Q: The target is Collectin-11 from Ostreidae: MAVLAHLQALCQSFGSKLAEPVTQEEVVFLGRETMQIGNNGDYFIGIHDIFLEGEWMYAYSRKPVTLTMPWASGNPDNYHEEDCVEIDSSPQFHGMWGDALCSYPLYYICEYDSSDYIQAPAVIG

The starting minibinder is: MKVLKEEEMVIALFDEEDGLKIIIFNVANSEEDQKDIENLSDEEKKEFEKFIKELKKAIEKAMKKNKGKSSKEILKAVKKAVKEFFKKQ

Predicted structure:
Amino acid sequence: MAVLAHLQALCQSFGSKLAEPVTQEEVVFLGRETMQIGNNGDYFIGIHDIFLEGEWMYAYSRKPVTLTMPWASGNPDNYHEEDCVEIDSSPQFHGMWGDALCSYPLYYICEYDSSDYIQAPAVIG
Amino acid sequence: MKVLKEEEMVIALFDEEDGLKIIIFNVANSEEDQKDIENLSDEEKKEFEKFIKELKKAIEKAMKKNKGKSSKEILKAVKKAVKEFFKKQ
Repeated sequence: MAVLAHLQALCQSFGSKLAEPVTQEEVVFLGRETMQIGNNGDYFIGIHDIFLEGEWMYAYSRKPVTLTMPWASGNPDNYHEEDCVEIDSSPQFHGMWGDALCSYPLYYICEYDSSDYIQAPAVIG
Repeated sequence: MKVLKEEEMVIALFDEEDGLKIIIFNVANSEEDQKDIENLSDEEKKEFEKFIKELKKAIEKAMKKNKGKSSKEILKAVKKAVKEFFKKQ
């Protein structure tokens, strides 16, 4: 059973999704914020290569990842069972990315897009 | 239900040209949380869905009440609303 699918469903219950950074600014932001939390934890985001080894895809939008992925040294190792991306917030890896077993009990990041509040003219006022 | 706890969520705002993203870092014991999610009964799933729906409403209400304010002010209001939500549980 895919633990990532359960985390995705949990985020979606908020009206959110596992984080899908599509800009380098967001990539940098996520890494920095995990470092500021300071618990040295590993955090799943919504990126995986479950369907095709080495072909990284967003879990919710189902599009290929085209941005530069900030892999920690030695990652991705393309090990067959490590299909999920995590942010490693240890001081050694500084919020860079690794691949991990999707079944690992890691922390996780949801993003809740509120752009509709700014772009919804009927709500201005 | 103990799927989500206030003290196990870190909330940040990412400010984009086109909008504002609310980003939630779940920092709970992920091993225990994941096991709890996998083993929910149908009744517990229904209660969990209700809990999540109410939390989402509290967040959205806080964002709507603070529309047009700075990202810092919106984040403060959202964190306050989440704290108040968990006090009622």

A: The structures and binding outcomes here are all computer predictions, not measurements.

Q: I need a binder at least as good as the starting baseline. Does S30M clear that bar?

A: Yes, it is predicted to roughly match it. Ser30, in the binder's first helix, only grazes target Pro105, while methionine reaches target Leu7, Pro105, Leu106 and Tyr108. The extra packing brings no clear benefit, for reasons the contacts don't reveal, so Ser30 stays.

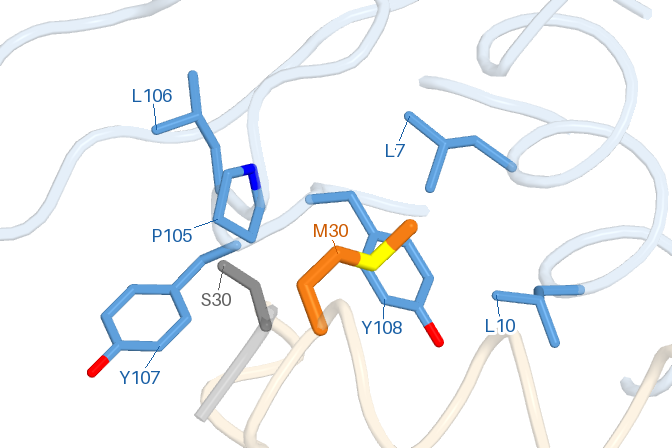
S30M, with the old side chain gray, the new one orange and target residues blue, including Leu7, Pro105, Leu106 and Tyr108. Dashes in these pictures mark polar contacts in a single prediction; the description keeps to bonds found in a majority of the models.

Q: How does binding shift, if at all, with V10Y?

A: It shows no real shift in the prediction. On the binder's first strand, valine and tyrosine both rest against target Ile37. The larger ring finds no new partner, and Val10 is retained.

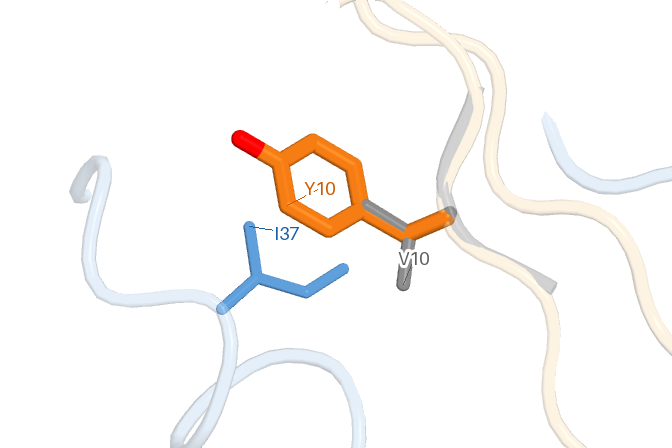
V10Y beside target Ile37.

Q: How would you describe the impact of I22E+I24V?

A: Strongly negative, by prediction. In the baseline, Ile22 and Ile24 on the binder's second strand form backbone hydrogen bonds with target Tyr112 and Cys110 respectively, and Ile22 also packs against Tyr112. The variant cannot be placed reliably on the target. A charge and a smaller side chain may undermine this strand pairing, but neither mutation can be blamed alone. Both are dropped.

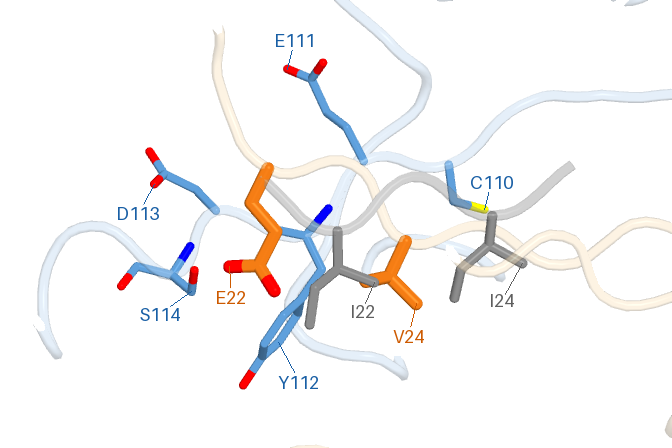
I22E+I24V laid onto the earlier design's pose, near target Cys110, Glu111 and Tyr112.

Q: V27L+M63H: keep or toss?

A: Keep; predicted binding improves, and the pair enters the baseline. In the binder loop after the second strand, Val27 touches target Tyr43, and the longer leucine adds Tyr107. In the binder's second helix, Met63 skims target Tyr112 and Tyr117, whereas histidine lies against Ile118. Leucine plausibly suits its aromatic neighbors, but this round cannot divide the credit.

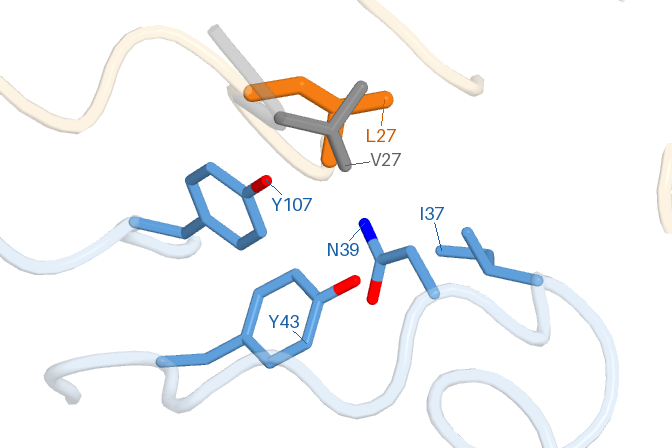
V27L among target Ile37, Asn39, Tyr43 and Tyr107.

Q: Say we put I22G into the binder. Gain, loss or no real change?

A: A large predicted loss. Binder Ile22 pairs with the backbone of target Tyr112 and leans on Tyr112 and Tyr117; with glycine, no dependable bound arrangement emerges. Glycine has no side chain to pack and favors strands poorly, which probably loosens this segment. Ile22 stays.

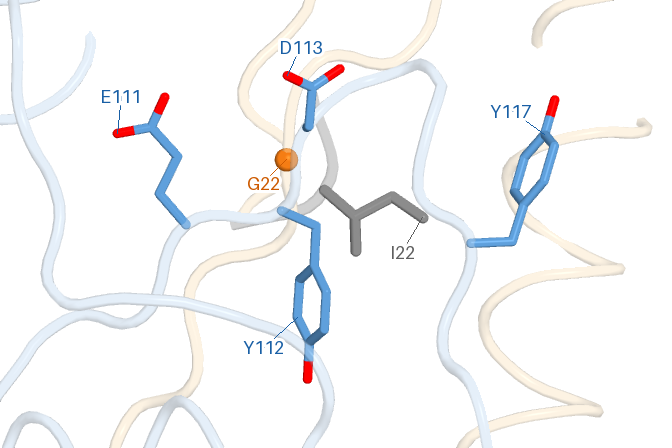
I22G near target Tyr112 and Tyr117.

Q: Should I worry about what D33R does to binding?

A: No, it is predicted to enhance it. Asp33, in the binder's first helix, has no stable contact, while arginine lies along target Leu10 and hydrogen-bonds to Tyr108. Its long stem and polar tip seem to suit that mixed surface, though contacts also shift elsewhere, with binder Leu27 trading target Tyr107 for Ile37. Arg33 joins the baseline.

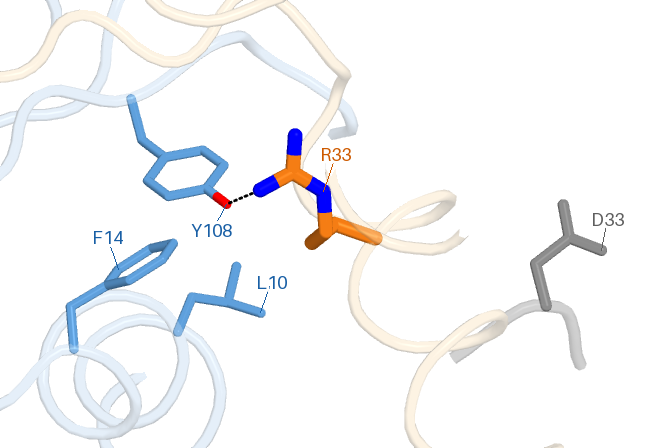
D33R near target Leu10, Phe14 and Tyr108, with the old binder laid onto the new pose.

Q: Does L27Y+K46E at least match the baseline?

A: No, it is predicted to fall far short. Binder Leu27 sits against target Ile37 and Tyr43, but tyrosine meets Tyr107 instead. Position 46, in the binder's second helix, has no lasting target contact as lysine or glutamate. The ring may be too bulky for the site, although the charge reversal could matter indirectly. Neither is kept.

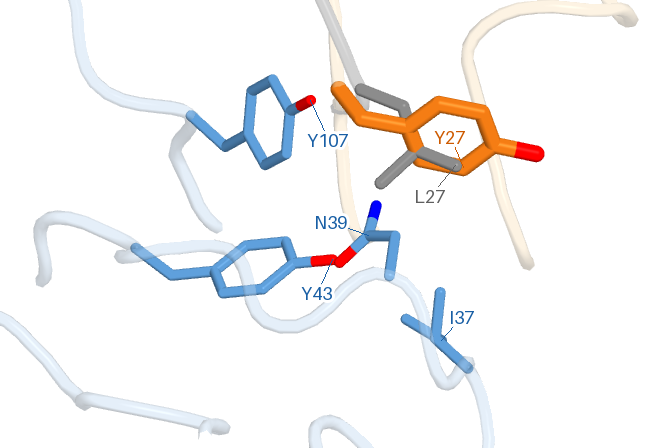
L27Y among target Ile37, Asn39, Tyr43 and Tyr107.

Q: Which way, if any, does binding move with I37E?

A: Downward, in the prediction. Ile37 of the binder's first helix brushes target Leu10, and glutamate only brushes target His6. Such light contacts explain little, but a charge beside a hydrophobic patch may be costly. The binder keeps its isoleucine.

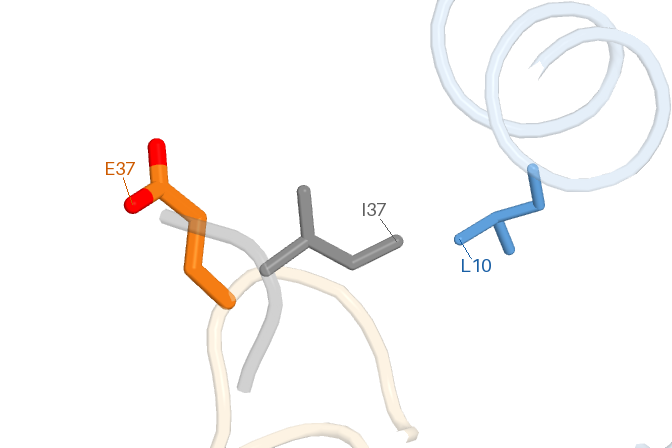
I37E beside target Leu10.

Q: What impact does L4S have?

A: A negative one is predicted. Leu4, in a loop near the binder's amino terminus, covers target Phe14, while serine holds no contact. Binder Ile52 also loses touch with Phe14. A small polar residue probably leaves that ring less sheltered, and Leu4 stays.

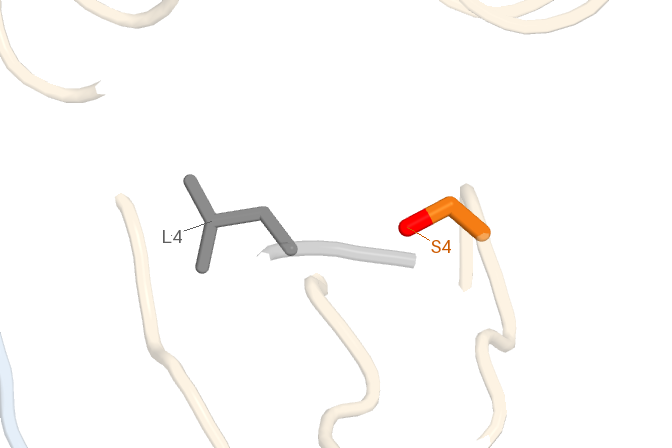
L4S, with the old binder laid onto the new pose and no target residue close enough to draw.

Q: L55F: keep or toss, binding-wise?

A: Either, as predicted binding is about the same. Leu55, in the binder's second helix, only just reaches target Phe14, and phenylalanine makes no persistent contact. The position appears marginal to the interface, and the baseline retains leucine.

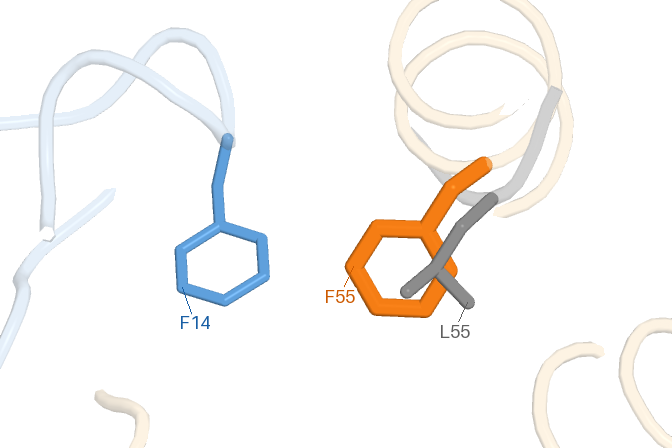
L55F near target Phe14.

Q: Suppose we introduce L13Q+I22L. Gain, loss or no real change?

A: No real change is predicted. Position 13, on the binder's first strand, grazes target Phe29 as either residue. Binder Leu22 preserves isoleucine's backbone bond to target Tyr112 and its packing with Tyr112 and Tyr117, suggesting that a similar hydrophobic side chain can serve here. The pair is not carried forward.

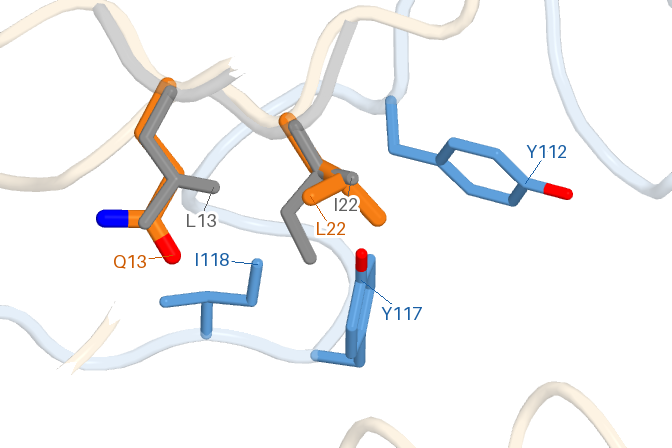
L13Q+I22L, with target Tyr112, Tyr117 and Ile118.

Q: Is N26L any cause for concern?

A: No, binding is expected to improve. On the binder's second strand, Asn26 packs against target Tyr108 and hydrogen-bonds to its backbone. Leucine gives up the side-chain bond but keeps the backbone pairing and extends the packing to target Cys110. A better hydrophobic fit may explain the gain, which comes even as binder Arg33 loses its contacts with target Leu10 and Tyr108. Leu26 enters the baseline.

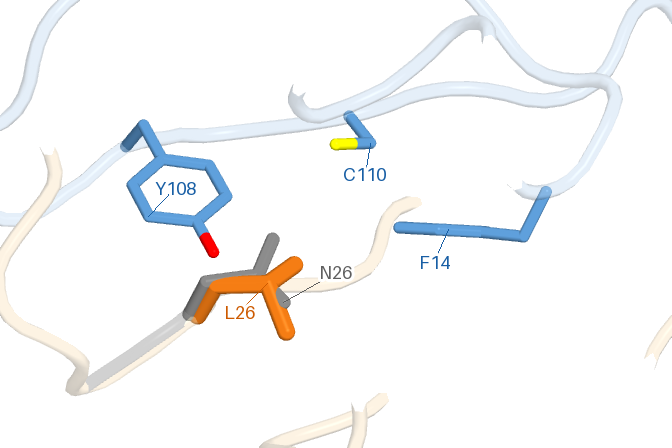
N26L among target Phe14, Tyr108 and Cys110.

Q: Is V10R at least as good as that baseline?

A: No, its predicted binding falls short. Arginine touches target Ile37 just as binder Val10 does, but gains no salt bridge, and binder Glu38 loses a hydrogen bond to target His6. Since tyrosine is tolerated here, charge seems a likelier problem than size. Val10 stays.

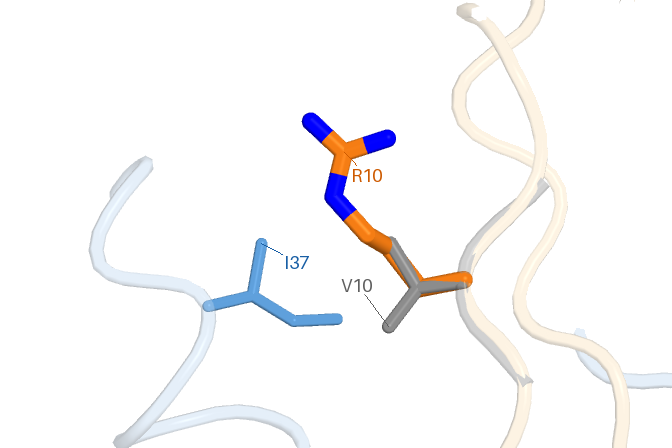
V10R beside target Ile37.

Q: Can you tell me whether binding shifts with I52L?

A: It shifts downward in the model. Ile52, in the binder's second helix, rests on target Phe14, and leucine adds Ser13. Elsewhere, however, binder Ile22, Ala28 and Gln34 lose their packing with target Tyr117, Tyr108 and Leu10 respectively. The different branching may nudge the binder into a poorer overall fit, so Ile52 remains.

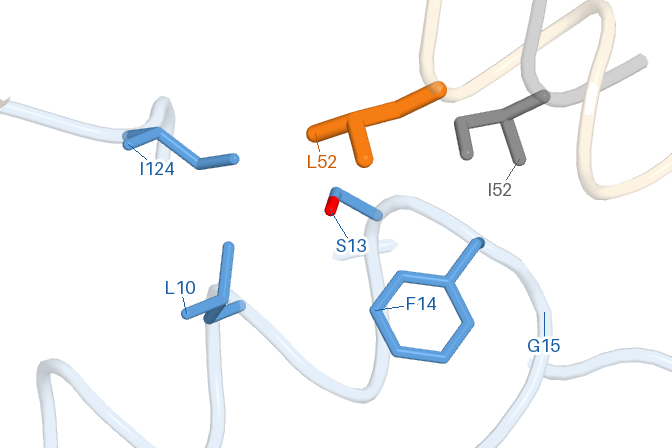
I52L near target Leu10, Ser13, Phe14 and Gly15.

Q: How would you sum up the effect of A12K+L27D?

A: Strongly negative, according to the prediction. On the binder's first strand, Lys12 keeps alanine's contacts with target Phe29 and Glu33 and adds a salt bridge to Glu33. Binder Asp27 still touches target Tyr107, but exchanges leucine's packing against Ile37 and Tyr43 for hydrogen bonds to Asn39 and Tyr43. Partly burying a charge may cost more than those bonds repay, though the mutations are not separated. Both are discarded.

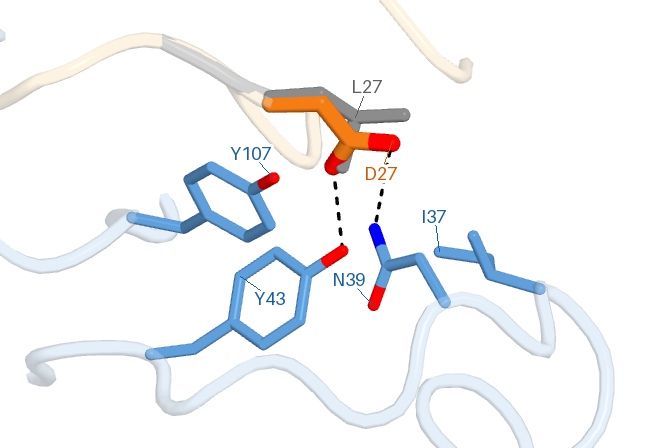
L27D among target Ile37, Asn39, Tyr43 and Tyr107.

Q: Keep or toss H63M?

A: Keep; modelled binding improves, and the starting methionine returns to the baseline. Binder His63 packs against target Tyr117, whereas methionine only skims it and binder Lys56 now meets that ring. The contacts don't clearly explain the gain. It does suggest that Leu27 drives the benefit of V27L+M63H, although the surrounding sequence differs.

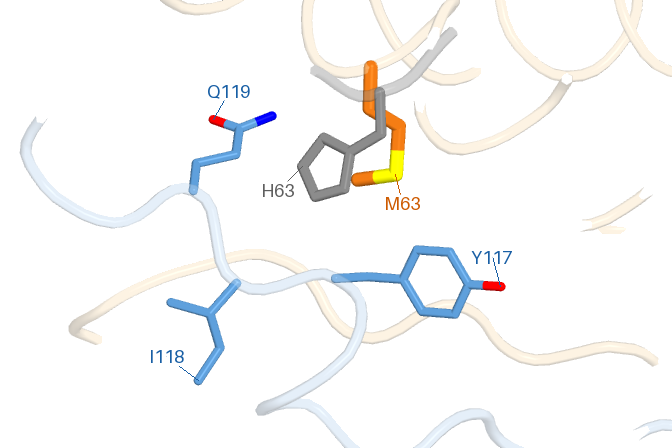
H63M near target Tyr117, Ile118 and Gln119.

Q: With L26F, is there a gain, a loss or no real change?

A: No real change in computed binding. Binder Phe26 keeps leucine's backbone bond to target Tyr108 and its packing with Tyr108 and Cys110, and also reaches target Phe14. Losses elsewhere, including binder Ile24 against target Tyr112, may offset that addition. Leu26 stays.

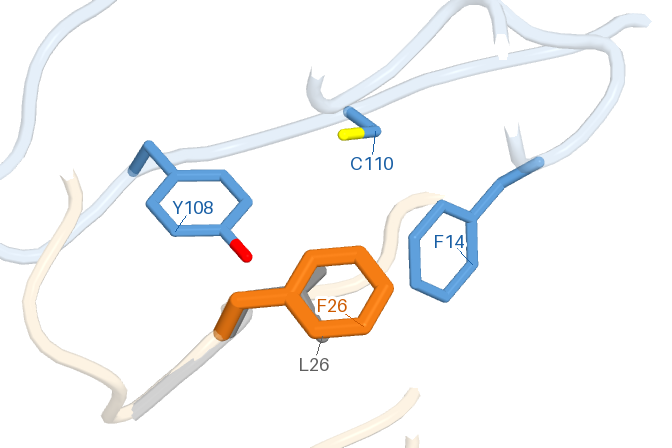
L26F among target Phe14, Tyr108 and Cys110.

Q: Should I be concerned about K21R?

A: No, it is predicted to leave binding about the same. On the binder's second strand, lysine and arginine both form salt bridges with target Glu26 and Glu111. Either positive side chain seems to suit this acidic spot, and Lys21 is retained.

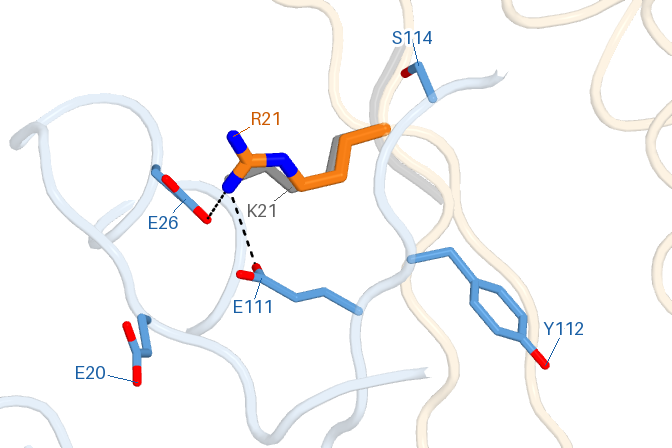
K21R near target Glu20, Glu26 and Glu111.

Q: Does L27I meet the bar set by the baseline?

A: Yes, it roughly matches it in the prediction. Binder Leu27 contacts target Ile37, Tyr43 and Tyr107, while isoleucine keeps only Tyr107. Tyrosine loses the same contacts in the much poorer L27Y+K46E, so a moderately sized aliphatic side chain may matter more than any particular contact. Leu27 stays.

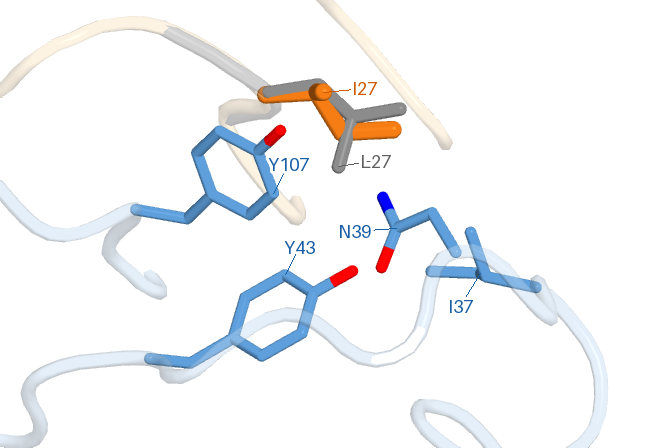
L27I among target Ile37, Asn39, Tyr43 and Tyr107.

Q: Which design is best overall?

A: The one carrying N26L+V27L+D33R, with position 63 back to methionine. It is predicted to bind far better than the start, with a confidently modelled interface. Its sequence is: MKVLKEEEMVIALFDEEDGLKIIIFLLANSEERQKDIENLSDEEKKEFEKFIKELKKAIEKAMKKNKGKSSKEILKAVKKAVKEFFKKQ

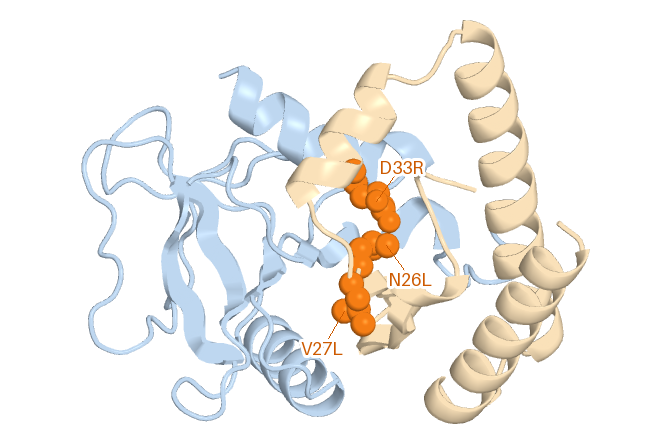
The final complex, with the target pale blue, the binder pale orange and the side chains changed by N26L+V27L+D33R as orange spheres.

Q: What does this target want from a binder?

A: The predictions favor a strand whose positions 22, 24 and 26 pair with the backbone of target Tyr112, Cys110 and Tyr108. Its side chains are best kept hydrophobic, with isoleucine or leucine at 22 and leucine or phenylalanine at 26. Between them, binder Ile23 and Phe25, which are never varied, cover a patch including target Phe29, Leu30, Ile37 and Tyr43. Lysine or arginine at binder position 21 meets the target's glutamates, and leucine or isoleucine suits 27.

Around that strand, the predictions favor binder Leu4 and Ile52 against target Phe14, along with binder Arg33, Ile37, Met63 and an uncharged residue at 10. They disfavor glycine at 22, serine at 4, leucine at 52, arginine at 10 and glutamate at 37. Glutamate at 22 and aspartate or tyrosine at 27 are also suspect, though each appears only alongside another mutation. Larger side chains at 10, 30 and 55 bring no predicted gain, so added bulk or contact alone is a poor guide.